# Side-chain swaps in a nanobody against a cyclophilin-like protein

The nanobody covers a patch of strands and loops on a cyclophilin-like domain-containing protein from Bacteroidota, where aromatic and aliphatic side chains lie among acidic ones. All structures and effects described here are computed predictions, untested by experiment.

Target sequence: MSQDPQKATEVILKVGEKKFKAKFNNSTTAKDVLSKLPYTVNLDQYEFDYCGIIPAPLAFDEADKHNGWTNGDICLADNYFTILYAGEEQSASHTGLIKIGEVEDKNQLSEIKNLGSNIRLTVSSSI

Starting nanobody sequence: EVQLVESGGGLVQPGGSLTLSCAASGFTISNYRLAWYRQAPGKKRELVAYINPRGSTYYMKSVKGRFTISRDNAKNSVYLQMNSLRAEDTAVYYCAADGFIWSVDKWGQGTLVTVSS

Folding the sequences together gives this model.
Amino acid sequence: MSQDPQKATEVILKVGEKKFKAKFNNSTTAKDVLSKLPYTVNLDQYEFDYCGIIPAPLAFDEADKHNGWTNGDICLADNYFTILYAGEEQSASHTGLIKIGEVEDKNQLSEIKNLGSNIRLTVSSSI
Amino acid sequence: EVQLVESGGGLVQPGGSLTLSCAASGFTISNYRLAWYRQAPGKKRELVAYINPRGSTYYMKSVKGRFTISRDNAKNSVYLQMNSLRAEDTAVYYCAADGFIWSVDKWGQGTLVTVSS
Repeated sequence: MSQDPQKATEVILKVGEKKFKAKFNNSTTAKDVLSKLPYTVNLDQYEFDYCGIIPAPLAFDEADKHNGWTNGDICLADNYFTILYAGEEQSASHTGLIKIGEVEDKNQLSEIKNLGSNIRLTVSSSI
Repeated sequence: EVQLVESGGGLVQPGGSLTLSCAASGFTISNYRLAWYRQAPGKKRELVAYINPRGSTYYMKSVKGRFTISRDNAKNSVYLQMNSLRAEDTAVYYCAADGFIWSVDKWGQGTLVTVSS
């Protein structure tokens, strides 16, 4: 199943009382997450991202794997869900990322970085 | 310049102990996963231990109970205490830092540990 990265679905990223808009693409993995909303994952903070183990396997297409990221990207990497808020300048050598969406307002990445060391993220419908 | 510099390697007898140190410069380790890898001649580089930003650890089976990884964010350093050393622990040990946990972001140049009578 091929994905058109131009199509997007609006979602809400919720952490406690904080809400952030994101848009998910039409990749196999993004569609799988969208079919499971509200989707909850626990994420730990690292220098470049919040990441955590997905609670169950997500569908993916090997052809969607790419190297590097742009800050704001939301990806599946192996069995980890990740929100990448930093490090894009050094990212090109990092492989195996499947982009599933991105934070809509990149000015919010500093606020996202400050959410805490361990967060519970819920992805929900914007409607 | 961004660097990881290992020290503390050397020659030690079986059953002996060494402490490896790794000092980071040019960046702050606080939100990095820190790790020690090793590579014996003719072998693939293998993960020995890691320590997450919040302090949780992993050890490869052959070193668990003998090696202890620790971090000191105030000194921007990571350590590997190696006890009850065996000949099979002989290797070049590398410090590594991961800002993204699937891929090592920064490598040190290595320090040699030789365990021999």

Residues are numbered sequentially along each chain, without an antibody numbering scheme. The binder's CDR1 and CDR2 loops meet target Y46 and E47, while CDR3 extends from target F48 and D49 across to Y80 and H94. Each variant is built on, and compared with, the best design so far, called the template.

## I101V

Introduced into the starting template, I101V produces no net change in predicted binding. In CDR3, I101 rests against target Y46, C51 and Y80. Valine, one carbon smaller, loses C51 but still reaches both tyrosines, suggesting that the cysteine contact contributes little here. The template keeps I101.

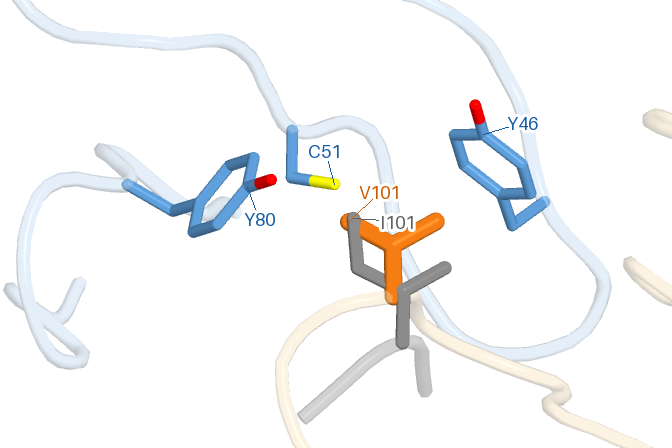
I101V beside target Y46, C51 and Y80, with the old side chain in gray, the new one in orange and target residues in blue. These views use one predicted model apiece and draw its polar contacts as dashes; a bond that most other predictions lack is treated as absent in the text.

## D105A

The D105A variant is predicted to bind more loosely. The CDR3 aspartate only grazes target F48 and H94, yet with alanine the binder cannot be placed reliably. Such light contacts do not readily explain the loss, and D105 stays.

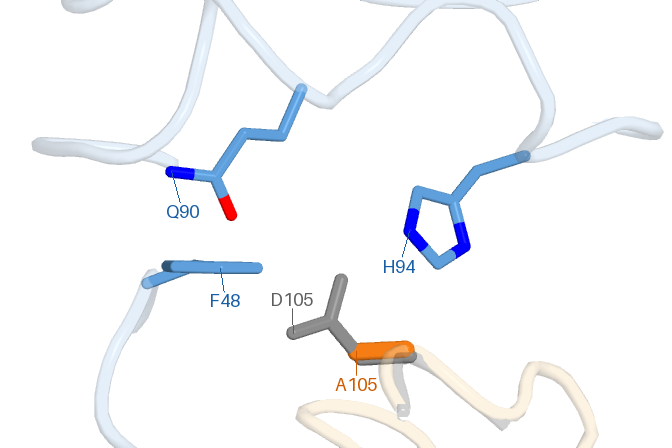
D105A overlaid on the template's pose, near target F48, Q90 and H94.

## S103D

With S103D in place, the binder is expected to underperform the template. S103 in CDR3 hydrogen-bonds to target H94, whereas the variant's binding mode is uncertain. Aspartate replaces a small hydroxyl with a larger, charged group that cannot donate a hydrogen bond, which may suit this partly acidic surface poorly. Serine is retained.

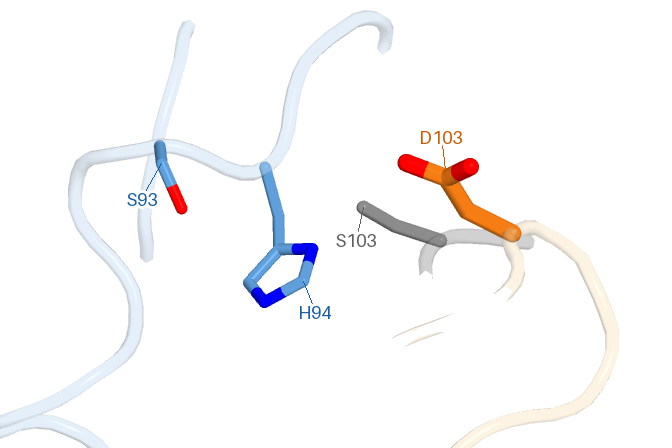
S103D with target S93 and H94.

## Y32P

Following Y32P, the binder is predicted to hold the target less tightly. The CDR1 tyrosine lies against target E47, and no dependable complex emerges with proline. Removing the ring and restricting the backbone could both contribute. The swap is dropped.

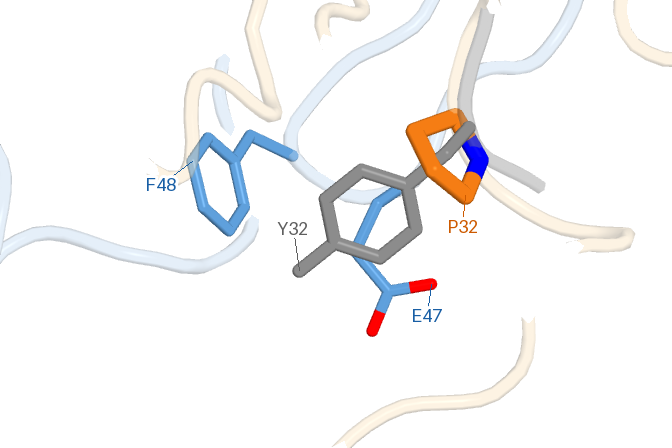
Y32P superimposed on the template's pose, beside target E47 and F48.

## R54A

Introducing R54A produces a loss in computed binding. R54 reaches from CDR2 to target S117 and N118. Alanine is probably too short to span that distance, although the variant's placement is too uncertain to confirm this. The template keeps arginine.

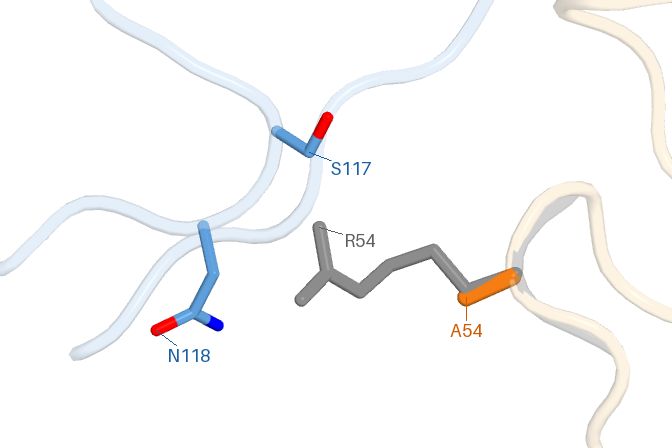
R54A laid onto the template's pose, with target S117 and N118.

## W102M

The W102M variant binds more loosely in the prediction. W102 in CDR3 sits against target A77, D78 and Y80, and methionine leaves the complex poorly defined. Although hydrophobic, its flexible chain may be a poor substitute for a broad, rigid ring. Tryptophan stays.

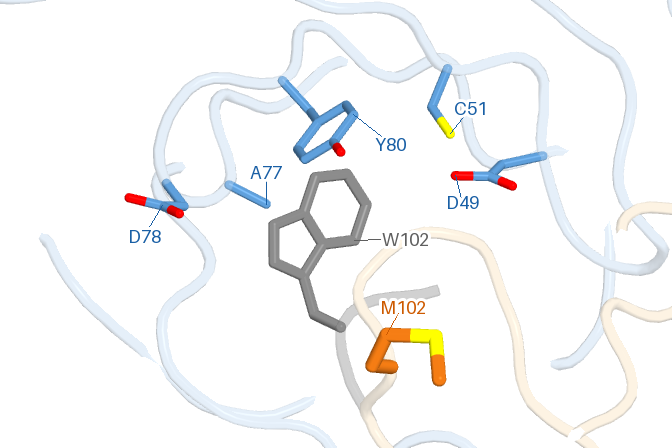
W102M overlaid on the template's pose, among target D49, C51, A77, D78 and Y80.

## G99A

With G99A in place, the modelled binder falls short of the template. The backbone of G99 in CDR3 hydrogen-bonds to that of target F48, while the variant has no well-supported position. Such close pairing may depend on glycine's small size or its freedom of backbone angles. G99 is kept.

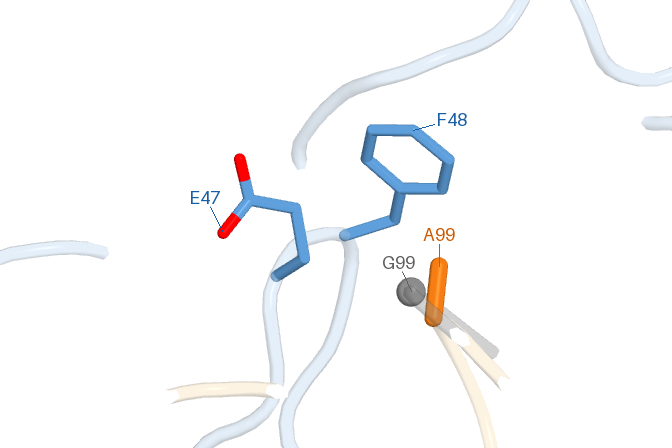
G99A beside target E47 and F48.

## Y32L

Following Y32L, binding is expected to weaken. Leucine replaces the ring that meets target E47, and the binder's orientation becomes uncertain. Since leucine lacks proline's backbone restriction, the two swaps together suggest that the tyrosine side chain itself matters. The template is unchanged.

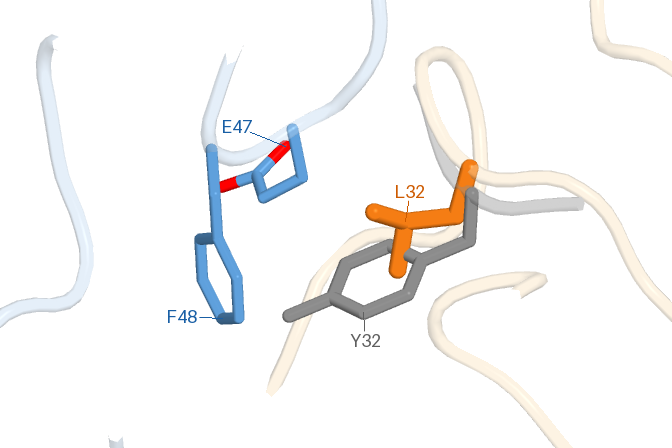
Y32L superimposed on the template's pose, with target E47 and F48.

## W102V

Introduced into the template, W102V lowers predicted binding. The short, branched valine probably cannot cover target A77, D78 and Y80 as tryptophan does, though there is no trustworthy structure from which to read its contacts. The swap is set aside.

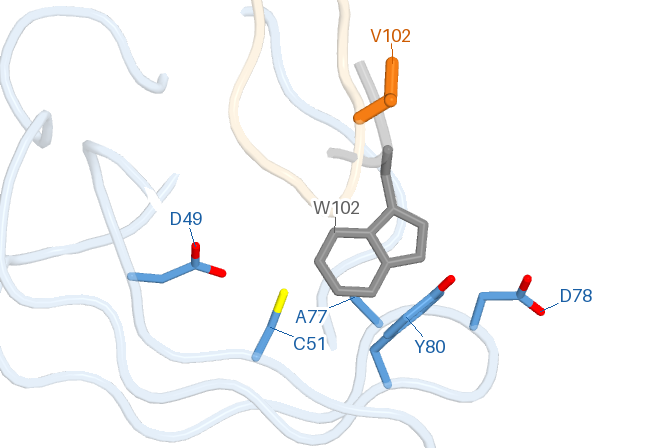
W102V laid onto the template's pose, near target D49, C51, A77, D78 and Y80.

## W102I

The W102I variant is computed to bind more loosely. Like methionine and valine, isoleucine yields no reliable arrangement against the surface around target A77 and Y80. Hydrophobicity alone seems insufficient at this position, and W102 remains.

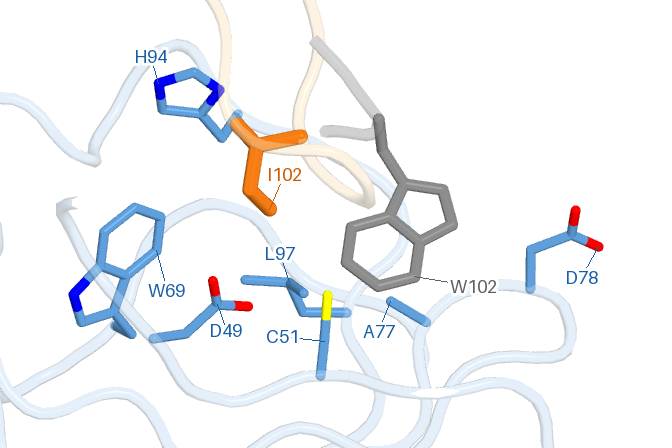
W102I overlaid on the template's pose, with target residues including D49, W69, A77 and L97.

## N52S

With N52S in place, the binder is predicted to underperform the template. N52 in CDR2 hydrogen-bonds to target Y46. Serine is also polar but may be too short to make that bond, an inference left open by the variant's uncertain placement. Asparagine is retained.

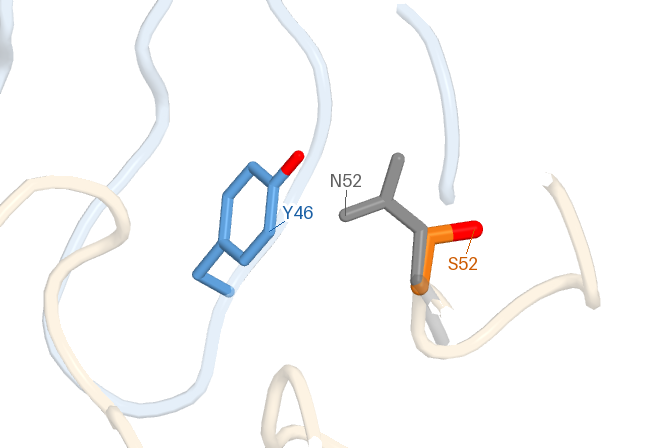
N52S superimposed on the template's pose, beside target Y46.

## N31A

Following N31A, modelled binding is weaker. N31 in CDR1 contacts target Y46 and E47 and forms a backbone-to-backbone hydrogen bond with E47. Alanine could in principle keep that bond, yet the complex becomes ill defined, so the asparagine side chain may help seat the loop. N31 stays.

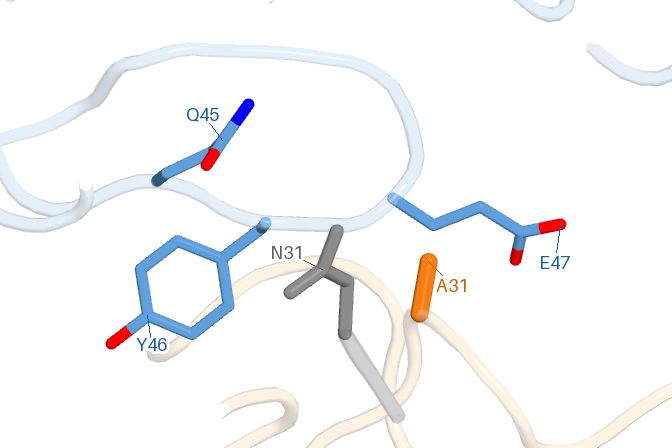
N31A with target Q45, Y46 and E47.

## F100S

Introduced into the template, F100S produces a large gain in predicted binding. F100 in CDR3 lies against target D49, W69, L84 and L97. Serine gives up this packing and hydrogen-bonds to D49. Nearby, binder W102 gains its own hydrogen bond to D49 and a contact with W69, while the bond between binder N52 and target Y46 is lost.

A hydroxyl is a better partner for a carboxylate than a phenyl ring is, and removing the ring may also let W102 settle into the hydrophobic patch. The gain could reflect both effects. This variant becomes the template.

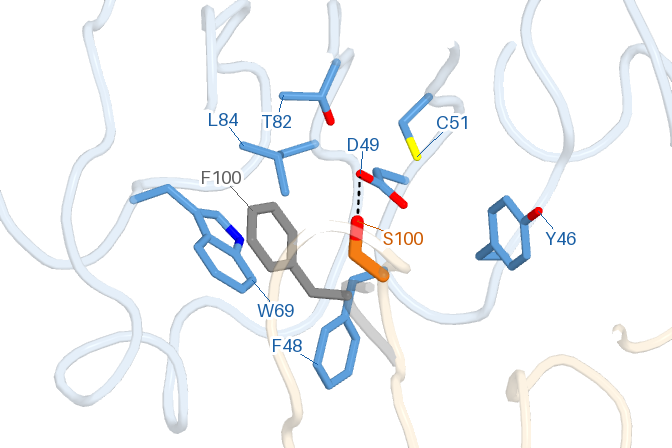
F100S among target residues including F48, D49, W69 and L84.

## I101P

The I101P variant is predicted to bind more tightly than the new template. Proline touches the same target residues as isoleucine (Y46, C51 and Y80), and binder N52 regains its hydrogen bond to Y46. Proline packs well against aromatic rings and limits backbone motion, so it may hold CDR3 in a favorable shape. An effect on shape would also fit the neutral result with valine. I101P is carried forward with F100S.

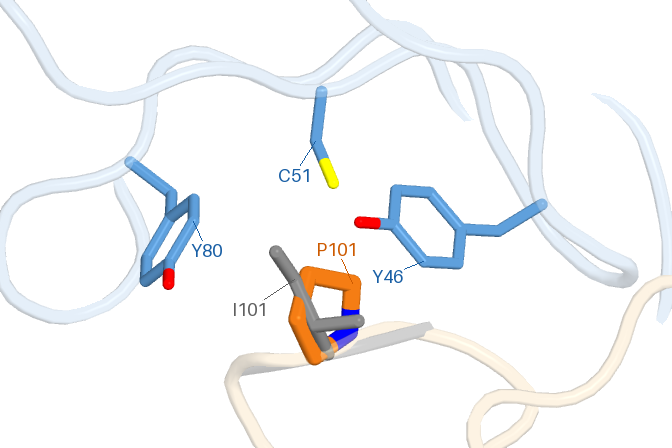
I101P beside target Y46, C51 and Y80.

## G99R

With G99R in place, the binder is expected to fall far below the template. G99 now forms backbone hydrogen bonds with both target E47 and F48, whereas arginine leaves no credible bound arrangement. A positive charge might seem suited to E47, but this result and that of alanine suggest that the backbone pairing tolerates a side chain poorly. Glycine stays.

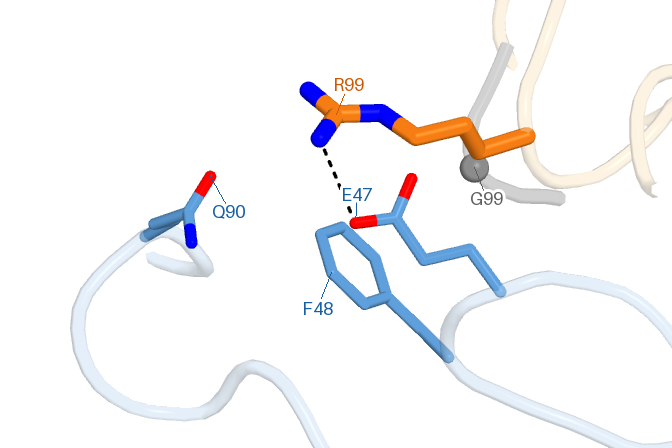
G99R with target E47, F48 and Q90.

## W102V alongside S100 and P101

Following W102V, this template is predicted to bind less tightly. Here W102 hydrogen-bonds to target D49 and contacts C51, W69, A77, Y80, L84 and L97. Valine meets A77, T82 and L97 and has no side-chain donor for D49.

Elsewhere, binder R33 gains a contact with target Y46 and a hydrogen bond to Y80, while binder D105 loses its packing and hydrogen bond with target H94. The new contacts apparently do not make up for those lost, and W102 is kept.

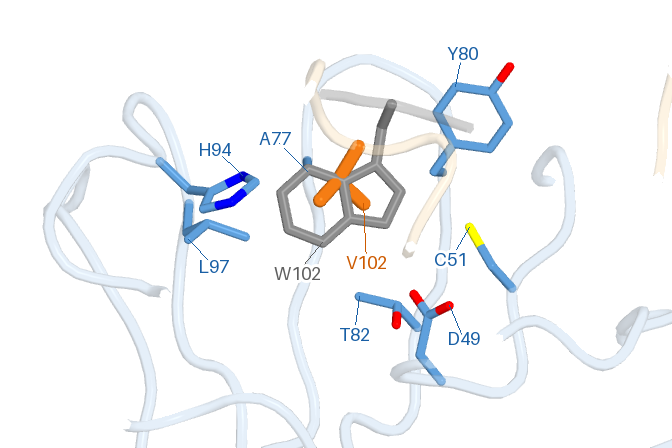
W102V among target D49, C51, A77, Y80, T82, H94 and L97.

## P53V

Introducing P53V produces a large loss in computed binding. Proline and valine both rest against target Y46 from CDR2, and the only contact lost is the packing of binder D105 against target H94. The contacts do not explain so large an effect, though proline may be needed to shape the CDR2 turn. The swap is not kept.

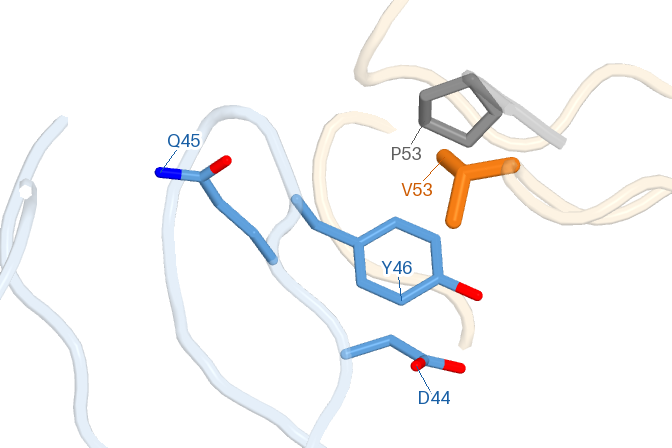
P53V beside target D44, Q45 and Y46.

## The design with F100S and I101P

The best design overall carries F100S and I101P. It is predicted to bind far better than the starting nanobody, and its interface is modelled with confidence.

Final sequence: EVQLVESGGGLVQPGGSLTLSCAASGFTISNYRLAWYRQAPGKKRELVAYINPRGSTYYMKSVKGRFTISRDNAKNSVYLQMNSLRAEDTAVYYCAADGSPWSVDKWGQGTLVTVSS

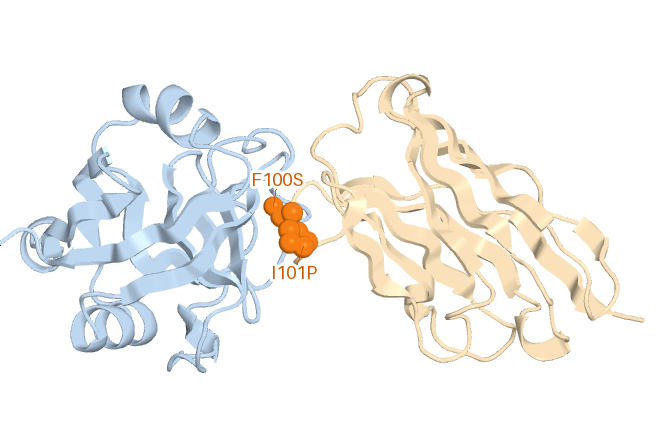
The final complex, with the target in pale blue, the binder in pale orange and the side chains changed by F100S and I101P as orange spheres.

## What this target wants from a binder

The predictions favor a CDR3 with compact residues leading into one large aromatic anchor. Glycine at 99 pairs with the backbone of target E47 and F48, a small hydrogen-bond donor at 100 serves target D49, and proline at 101 fits against target Y46, C51 and Y80. Tryptophan at 102 covers the hydrophobic patch while also bonding to D49. Binder S103 and D105 supply polar partners for target H94.

Around this core, the predictions favor keeping binder N31, Y32, N52 and P53 against target Y46 and E47, and the long R54 side chain near target S117. Apart from P53, these residues were varied only in the starting design, as were S103 and D105.

The predictions disfavor a side chain at 99, a bulky phenyl ring at 100, nonaromatic hydrophobic residues at 102, aspartate at 103, alanine at 105 and valine at 53. Extra hydrophobic bulk appears to be of little value here unless it leaves room for the tryptophan and lets target D49 find polar partners.